User: The target is large ribosomal subunit protein bL25 from Bacteroidales. Where does this minibinder sit on it?

Target: MKTFDLSASARQDLGKKASKELRKGDNIPAVIYGANFNQSIVVTDDAVRKLIYSPDIFVVNMSIDGKATTCILKDIQFHPVTDRILHIDFLQIEEAKPIVIDVPVKLTGHAEGVKAGGKLSLEMRKIRVKGLYKNIPEFLSIDVTNLGLGKTLQIGQLSFDNLELMNAKNNVVAAVKLTRAARGAAAKAGK

Starting binder: DEEEEWMERTFRLMMRHLLRKRGKSDEEIEEILYGGNYDPEIERFVRRQLRRQRRRYRRERRQ

This is the structural model for those sequences.
């Protein structure tokens, strides 16, 4: 996974009034939590802008008052009218503890079904995986070279080292769909 | 394409927040997000807000 360095400050003054005062500036109240851990923090809008407004998944190397921890972005609240960021939740991650995350899919290869006149269709843009964060790639590369005309590639046919695929095994990831012309040719060749 | 990926990720982030505020456990939230069985009213609200956020996404990516 890509990394993102983020500085934060520990937050002692909690509650609605303190949160409202933070938001008047460029500060965003946030929380980082883990198994038996919950710490209130503050980040700046400028510091998180490239994290929030990026299509990439990141491991966040967070420094809280100089103390390092590793986390991921878990949820975010935007103001419904002003579109300002109101609150951010981070989940602390550990080297030995698996996480569940949706990872983008990239198809590779020139499908046999496309050579035969079919159209390649990506049916799932992301696959849910479980694994240690160090084993989670930026994207899952799936070779569709052997995918034939009118065939599908399902989750149950995929395997990635050190990752568990969490989607149902019969979920379709990619397909080569018959075109109107290819459908006619297939009918002539026999049902 | 990068924009569509950002929108899908941000939609899930926003949905997690709202579902947690409605008392859903982390397991329930992941089942809802995985299954795609969203409350239509909540989904419409999040998608409307996400469309507004797309303008800021485009501005931030232009730099």
């Amino acid at each position: 996974m890509k990394t993102f360095d983020l500085s934060a400050s520990a937050r002692q003054d909690l509650g609605k009034k303190a949160s409202k005062e933070l938001r008047k500036g460029d500060n965003i109240p946030a929380v980082i939590y883990g198994a038996n851990f919950n710490q209130s923090i503050v980040v700046t809008d400028d510091a998180v802008r490239k994290l929030i407004y990026s299509p990439d998944i990141f491991v966040v190397n967070m420094s809280i008052d100089g103390k390092a921890t590793t986390c991921i972005l878990k949820d975010i609240q935007f103001h419904p009218v002003t579109d300002r960021i109101l609150h951010i939740d981070f989940l602390q991650i550990e080297e030995a503890k698996p996480i569940v995350i949706d990872v983008p899919v990239k198809l590779t290869g020139h499908a046999e079904g496309v050579k035969a006149g079919g159209k390649l269709s990506l049916e799932m843009r992301k696959i849910r995986v479980k694994g240690l964060y160090k084993n989670i790639p930026e994207f899952l590369s799936i070779d569709v070279t052997n995918l034939g005309l009118g065939k599908t590639l399902q989750i149950g046919q995929l395997s990635f080292d050190n990752l568990e695929l969490m989607n149902a095994k019969n979920n379709v990831v990619a397909a080569v769909k018959l075109t109107r012309a290819a459908r006619g040719a297939a009918a002539k060749a026999g049902k | 394409d990068e924009e569509e990926e950002w929108m899908e990720r941000t939609f899930r982030l926003m949905m997690r927040h709202l579902l947690r505020k409605r008392g859903k456990s982390d397991e329930e939230i992941e089942e809802i997000l995985y299954g795609g069985n969203y409350d239509p009213e909540i989904e419409r609200f999040v998608r409307r807000q996400l469309r507004r956020q797309r303008r800021r996404y485009r501005r931030e990516r232009r730099q």

Expert: It lies across strands, loops and a helical patch that mix charged and hydrophobic side chains. All structures and outcomes here come from computation, not measurement. Each variant is compared with the parent sequence, the best binder so far.

User: What does the substitution Glu60Leu do in the binder's third helix?

Expert: Glu60 rests against target Arg49 and Tyr53, forming a salt bridge with the arginine. With leucine, computed binding goes up sharply. The bridge is gone, but both packing contacts remain, and binder Arg56 gains a hydrogen bond to target Tyr53. Nonpolar packing probably matters more here than charge pairing. This becomes the parent sequence.

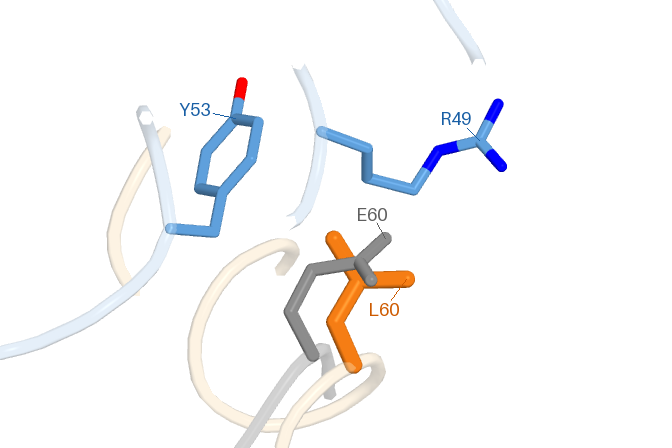
Glu60Leu beside target Arg49 and Tyr53, with the old side chain gray, the new orange and target residues blue. Dashes in these pictures mark polar contacts in a single prediction; the discussion ignores those that don't recur across predictions.

User: What about Glu2Asp + Glu8Asp + Arg16Thr in the first helix?

Expert: Glu2 touches target Pro55, Glu8 has no steady partner, and Arg16 meets target Lys74 and Asp75. The set is predicted to be tolerated, without a gain, so the parent sequence stays. Asp2 keeps the Pro55 contact, Thr16 keeps Asp75, and Asp8 remains free, suggesting that the longer side chains add little here.

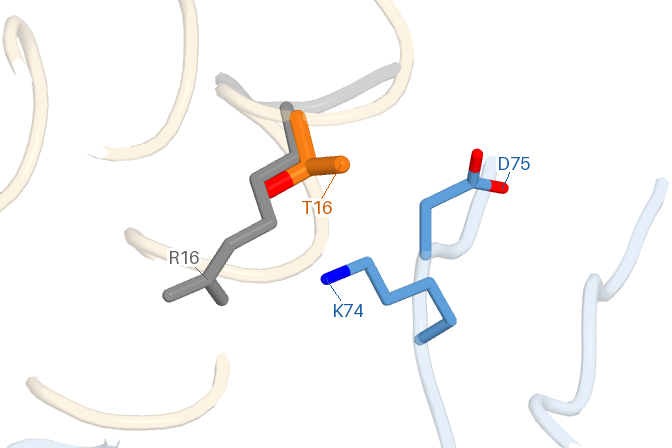
Arg16Thr beside target Lys74 and Asp75.

User: And Glu8Pro + Leu13Met + Gln53Glu + Tyr57Trp?

Expert: Glu8 is free, while Leu13 nestles against target Leu73, Lys74 and Ile76. In the third helix, Gln53 hydrogen-bonds to target Tyr53 and Asp83, and Tyr57 covers target Tyr53 through Pro55. Predicted binding is much weaker, with no reliable placement of the binder. Proline may disrupt the first helix, though its effect isn't isolated.

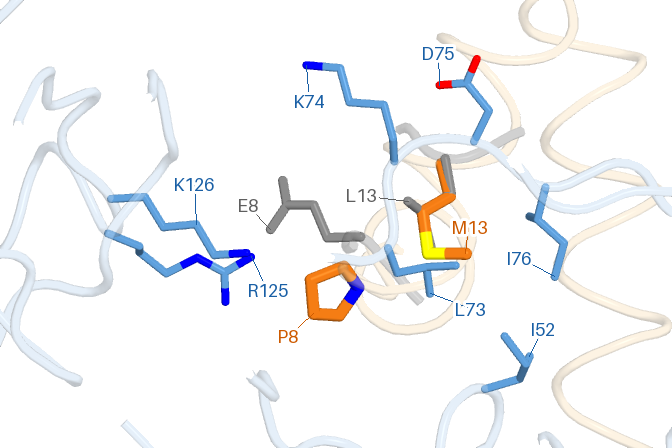
Leu13Met + Glu8Pro overlaid on the earlier pose, near target Leu73, Ile76 and Lys126.

User: How does Arg9Ile + Leu33Ala + Arg52Trp + Leu60Ile fare?

Expert: Arg9 hydrogen-bonds to the target backbone at Ile52, Ser54 and Asp56. Leu33, in the second helix, grazes target Arg128, Arg52 pairs with target Asp83, and Leu60 touches target Arg49 and Tyr53. Computed binding goes down steeply, leaving the new contacts uncertain. Losing both arginines' polar interactions is a plausible cause.

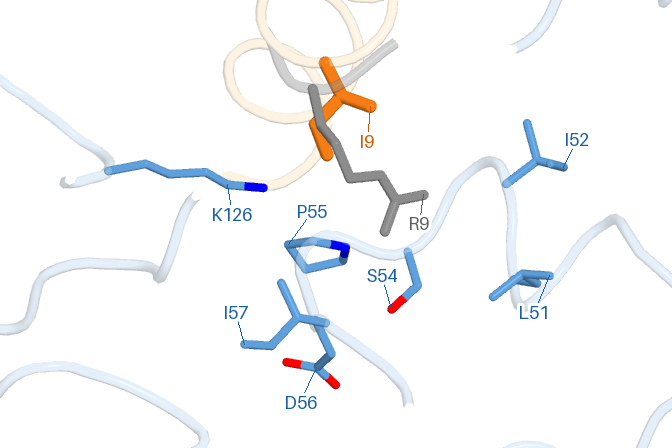
Arg9Ile near target Ile52, Ser54 and Asp56.

User: What happens with Glu5Tyr + Arg9Val + Met14Ile + His17Leu?

Expert: Glu5 brushes target Arg125 and Lys126, Arg9 bonds to the target backbone, Met14 touches target Phe78, and His17 hydrogen-bonds to target Gln77. This variant is expected to reduce affinity greatly. No dependable complex emerges, perhaps because valine and leucine cannot supply those side-chain hydrogen bonds.

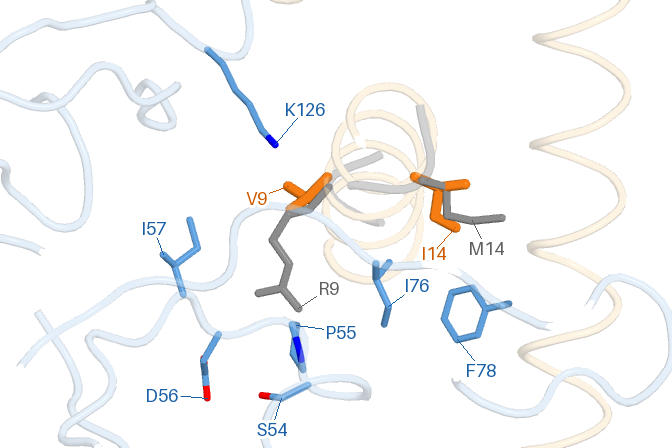
Arg9Val + Met14Ile overlaid on the earlier pose, near target Ser54, Asp56 and Phe78.

User: And Leu13Phe + Arg16Gln + Gln49Met?

Expert: Leu13 and Arg16 lie along the target strand around Lys74, while Gln49 hydrogen-bonds to the target backbone at Phe78 and His79. The combination is predicted to be very damaging, and the binder's position is unresolved. Phenylalanine may crowd the strand, and methionine lacks glutamine's hydrogen-bonding amide.

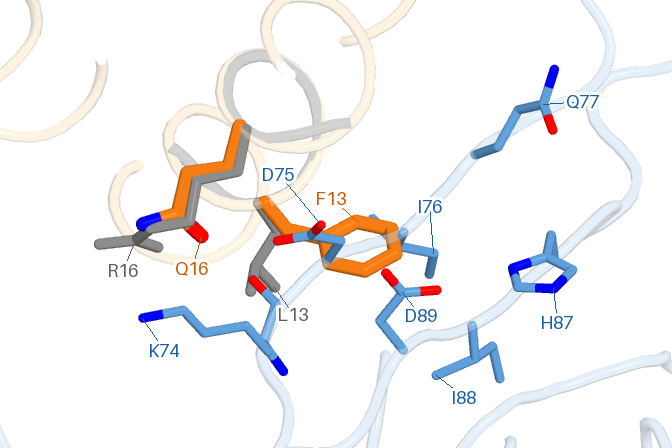
Leu13Phe + Arg16Gln overlaid on the earlier pose, near target Lys74, Asp75 and Ile76.

User: What about Glu5Gln + Met14Phe + Arg16Lys + Tyr34Phe?

Expert: Glu5 skims target Arg125, Met14 meets target Phe78, Arg16 touches target Lys74 and Asp75, and Tyr34 leans on target Arg128 and Asn167. Predicted binding is far weaker. No trustworthy contacts are available to explain why these fairly conservative substitutions cost so much.

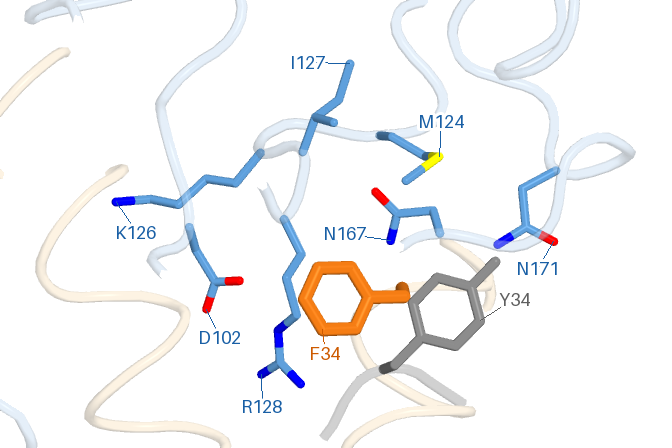
Tyr34Phe near target Arg128 and Asn167.

User: What does Tyr57Pro do alone?

Expert: Tyr57 lies over target Tyr53, Ser54 and Pro55. Computed binding goes down sharply, with no clear docking arrangement. Proline removes the aromatic ring and cannot donate a helical backbone hydrogen bond, so both packing and helix shape probably suffer.

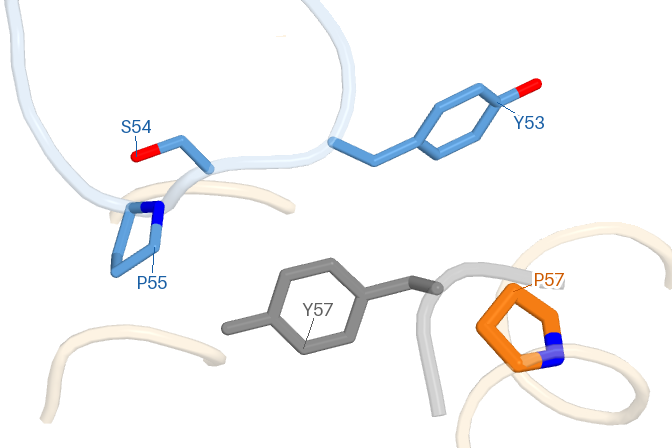
Tyr57Pro overlaid on the earlier pose, near target Tyr53, Ser54 and Pro55.

User: And Glu5Asp + Arg9Val + Met14Tyr?

Expert: Glu5 only just reaches target Arg125 and Lys126, Arg9 bonds to the target backbone around Ser54, and Met14 contacts target Phe78. These substitutions are expected to reduce affinity substantially, and no firm geometry results. Arg9's loss is again a suspect, but so is replacing Met14.

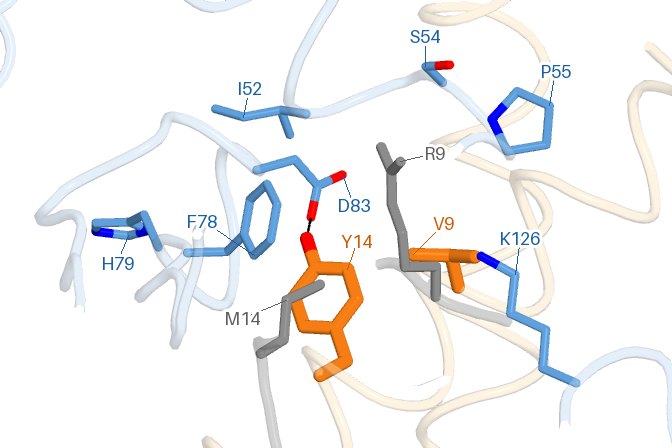
Arg9Val + Met14Tyr near target Ile52, Ser54 and Phe78.

User: How about Glu4Thr + Arg20Met + Leu33Pro?

Expert: Glu4 forms a salt bridge with target Arg125, Arg20 bridges target Asp75 and Asp89, and Leu33 grazes target Arg128. The variant is predicted to be highly damaging. Its interface is uncertain, but it removes the charges behind those bridges, and proline may distort the second helix.

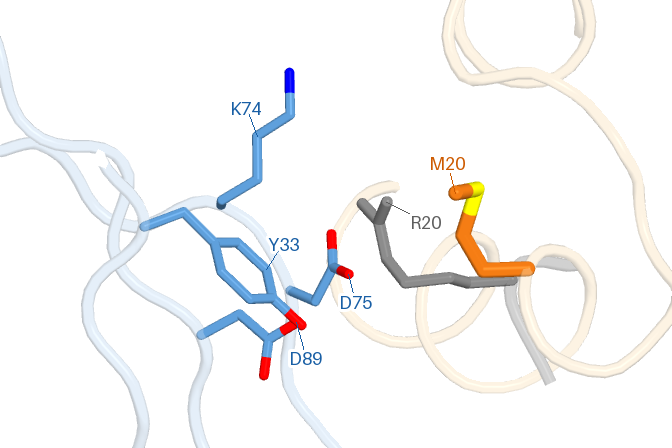
Arg20Met overlaid on the earlier pose, near target Asp75 and Asp89.

User: What happens with Asp1Gly + Glu5Leu + Glu8Asp + Leu18Ala?

Expert: Glu5 lightly touches target Arg125 and Lys126; the others lack steady target contacts. Predicted binding is stronger, making this the parent sequence. Leu5 settles against target Pro104 and Arg125, Asp8 pairs with target Lys126, and binder Asp26 pairs with target Lys74. The added packing and salt bridges may both help, although Glu8Asp brings no evident gain in its earlier combination.

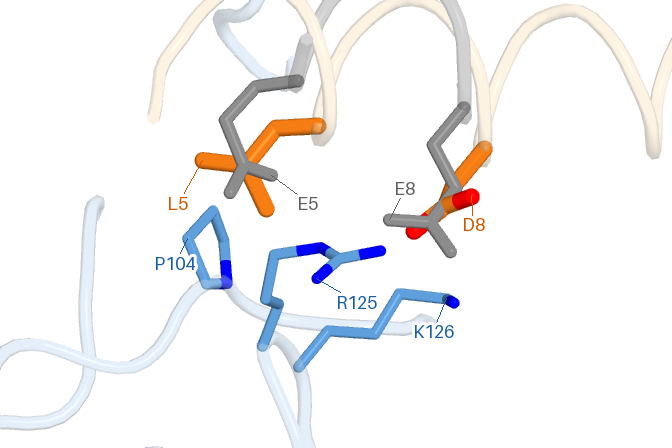
Glu5Leu + Glu8Asp near target Pro104, Arg125 and Lys126.

User: And Glu2Trp + Met14Ile + Arg20Glu + Tyr57Pro?

Expert: Glu2, Met14 and Tyr57 touch target Pro55, Phe78 and Tyr53 respectively, while Arg20 pairs with target Asp75 and Asp89. Computed binding goes down greatly, without a credible bound arrangement. Tyr57Pro could suffice, given its earlier result, and the two aspartates would probably repel Glu20.

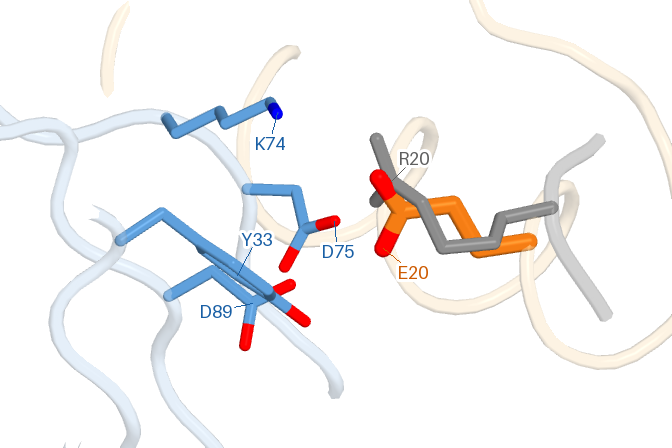
Arg20Glu overlaid on the earlier pose, near target Asp75 and Asp89.

User: What about Arg12Asn + Gln49Ser + Gln53Tyr?

Expert: Arg12 pairs with target Asp102, Gln49 hydrogen-bonds to target Phe78's backbone, and Gln53 to target Tyr53 and Asp83's backbone. Here predicted binding is weaker. Asn12 and Ser49 scarcely reach the target, and the new tyrosine rests on target Phe78 and Asp83 without glutamine's hydrogen bonds. Packing apparently cannot replace the lost polar contacts.

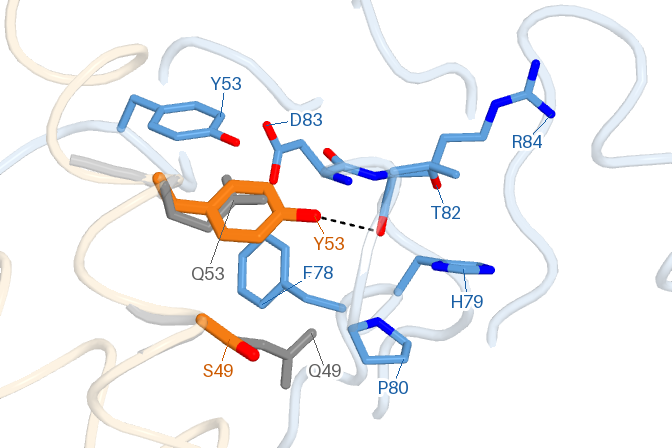
Gln53Tyr + Gln49Ser near target Tyr53, Phe78, Pro80 and Asp83.

User: How does Glu4Asn + Arg9Glu + Arg52Ala fare?

Expert: Glu4 touches target Arg125, Arg9 bonds to the target backbone at Ser54 and Asp56, and Arg52 engages target Val81 and Asp83. The set is predicted to be severely damaging, leaving the binder's placement unclear. Neither glutamate nor alanine can mimic arginine's hydrogen-bond donors, which may explain the loss.

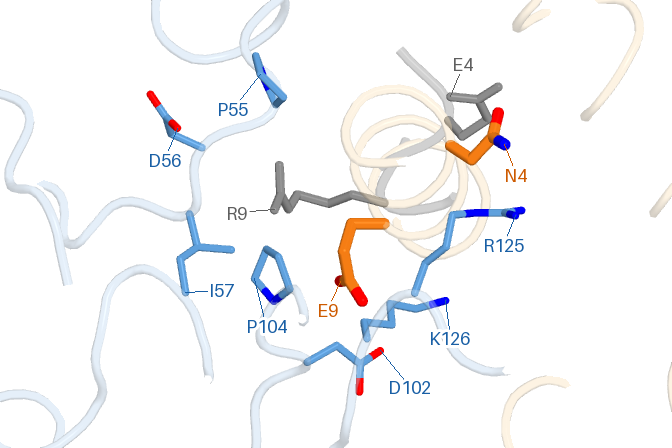
Arg9Glu + Glu4Asn overlaid on the earlier pose, near target Asp56 and Arg125.

User: And Leu5Asn + Thr10Met + Arg16Thr?

Expert: Leu5 touches target Pro104 and Arg125, Thr10 meets target Phe78, and Arg16 contacts target Lys74 and Asp75. This variant is expected to enhance affinity and becomes the parent sequence. Met10 spans target Ile52 and Phe78, Asn5 keeps Pro104, Thr16 keeps Asp75, and binder Arg20 gains a hydrogen bond to target Tyr33. Methionine's longer hydrophobic reach may contribute, though no variant tests it alone.

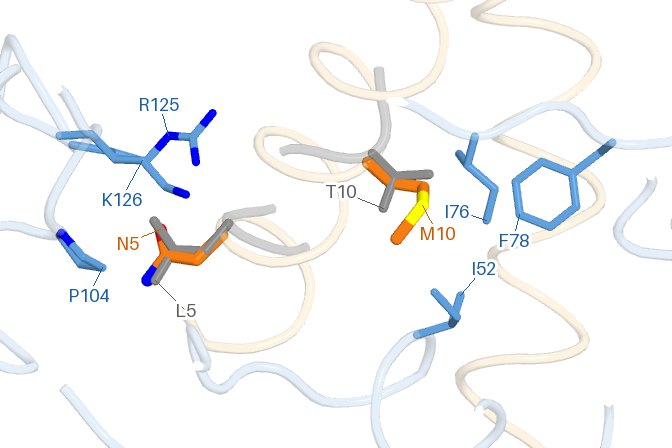
Leu5Asn + Thr10Met near target Ile52, Phe78 and Pro104.

User: Which design is best overall?

Expert: That one, carrying Asp1Gly + Glu5Asn + Glu8Asp + Thr10Met + Arg16Thr + Leu18Ala + Glu60Leu. Its predicted binding is far stronger than the starting binder's, with a confidently modelled interface.

Final binder: GEEENWMDRMFRLMMTHALRKRGKSDEEIEEILYGGNYDPEIERFVRRQLRRQRRRYRRLRRQ

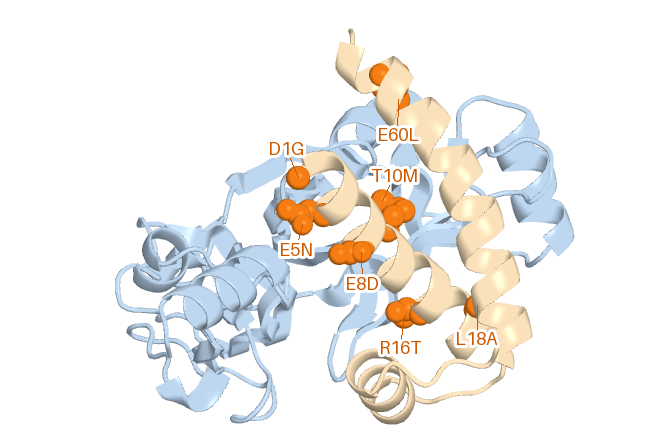
The final complex, with the target pale blue, the binder pale orange and substituted side chains as orange spheres.

User: What does this target want from a binder?

Expert: The predictions favor hydrophobic packing bordered by polar contacts, mostly from the first and third helices. The clearest evidence is for binder Leu60 against target Arg49 and Tyr53. Flexible nonpolar side chains at binder positions 10 and 14 cover target Phe78, Leu13 fits the target strand around Ile76, and aromatic Tyr57 meets target Tyr53.

The favored designs also keep long hydrogen-bond donors: binder Arg9, Gln49 and Gln53 for the target backbone, Arg20 for target Asp75 and Asp89, and Arg52 for target Asp83. Binder positions 5 and 16 accept smaller polar residues.

The predictions disfavor helical prolines, removing those donors, and aromatic bulk at binder positions 13 and 14, although all these warnings except Tyr57Pro rest on combined substitutions.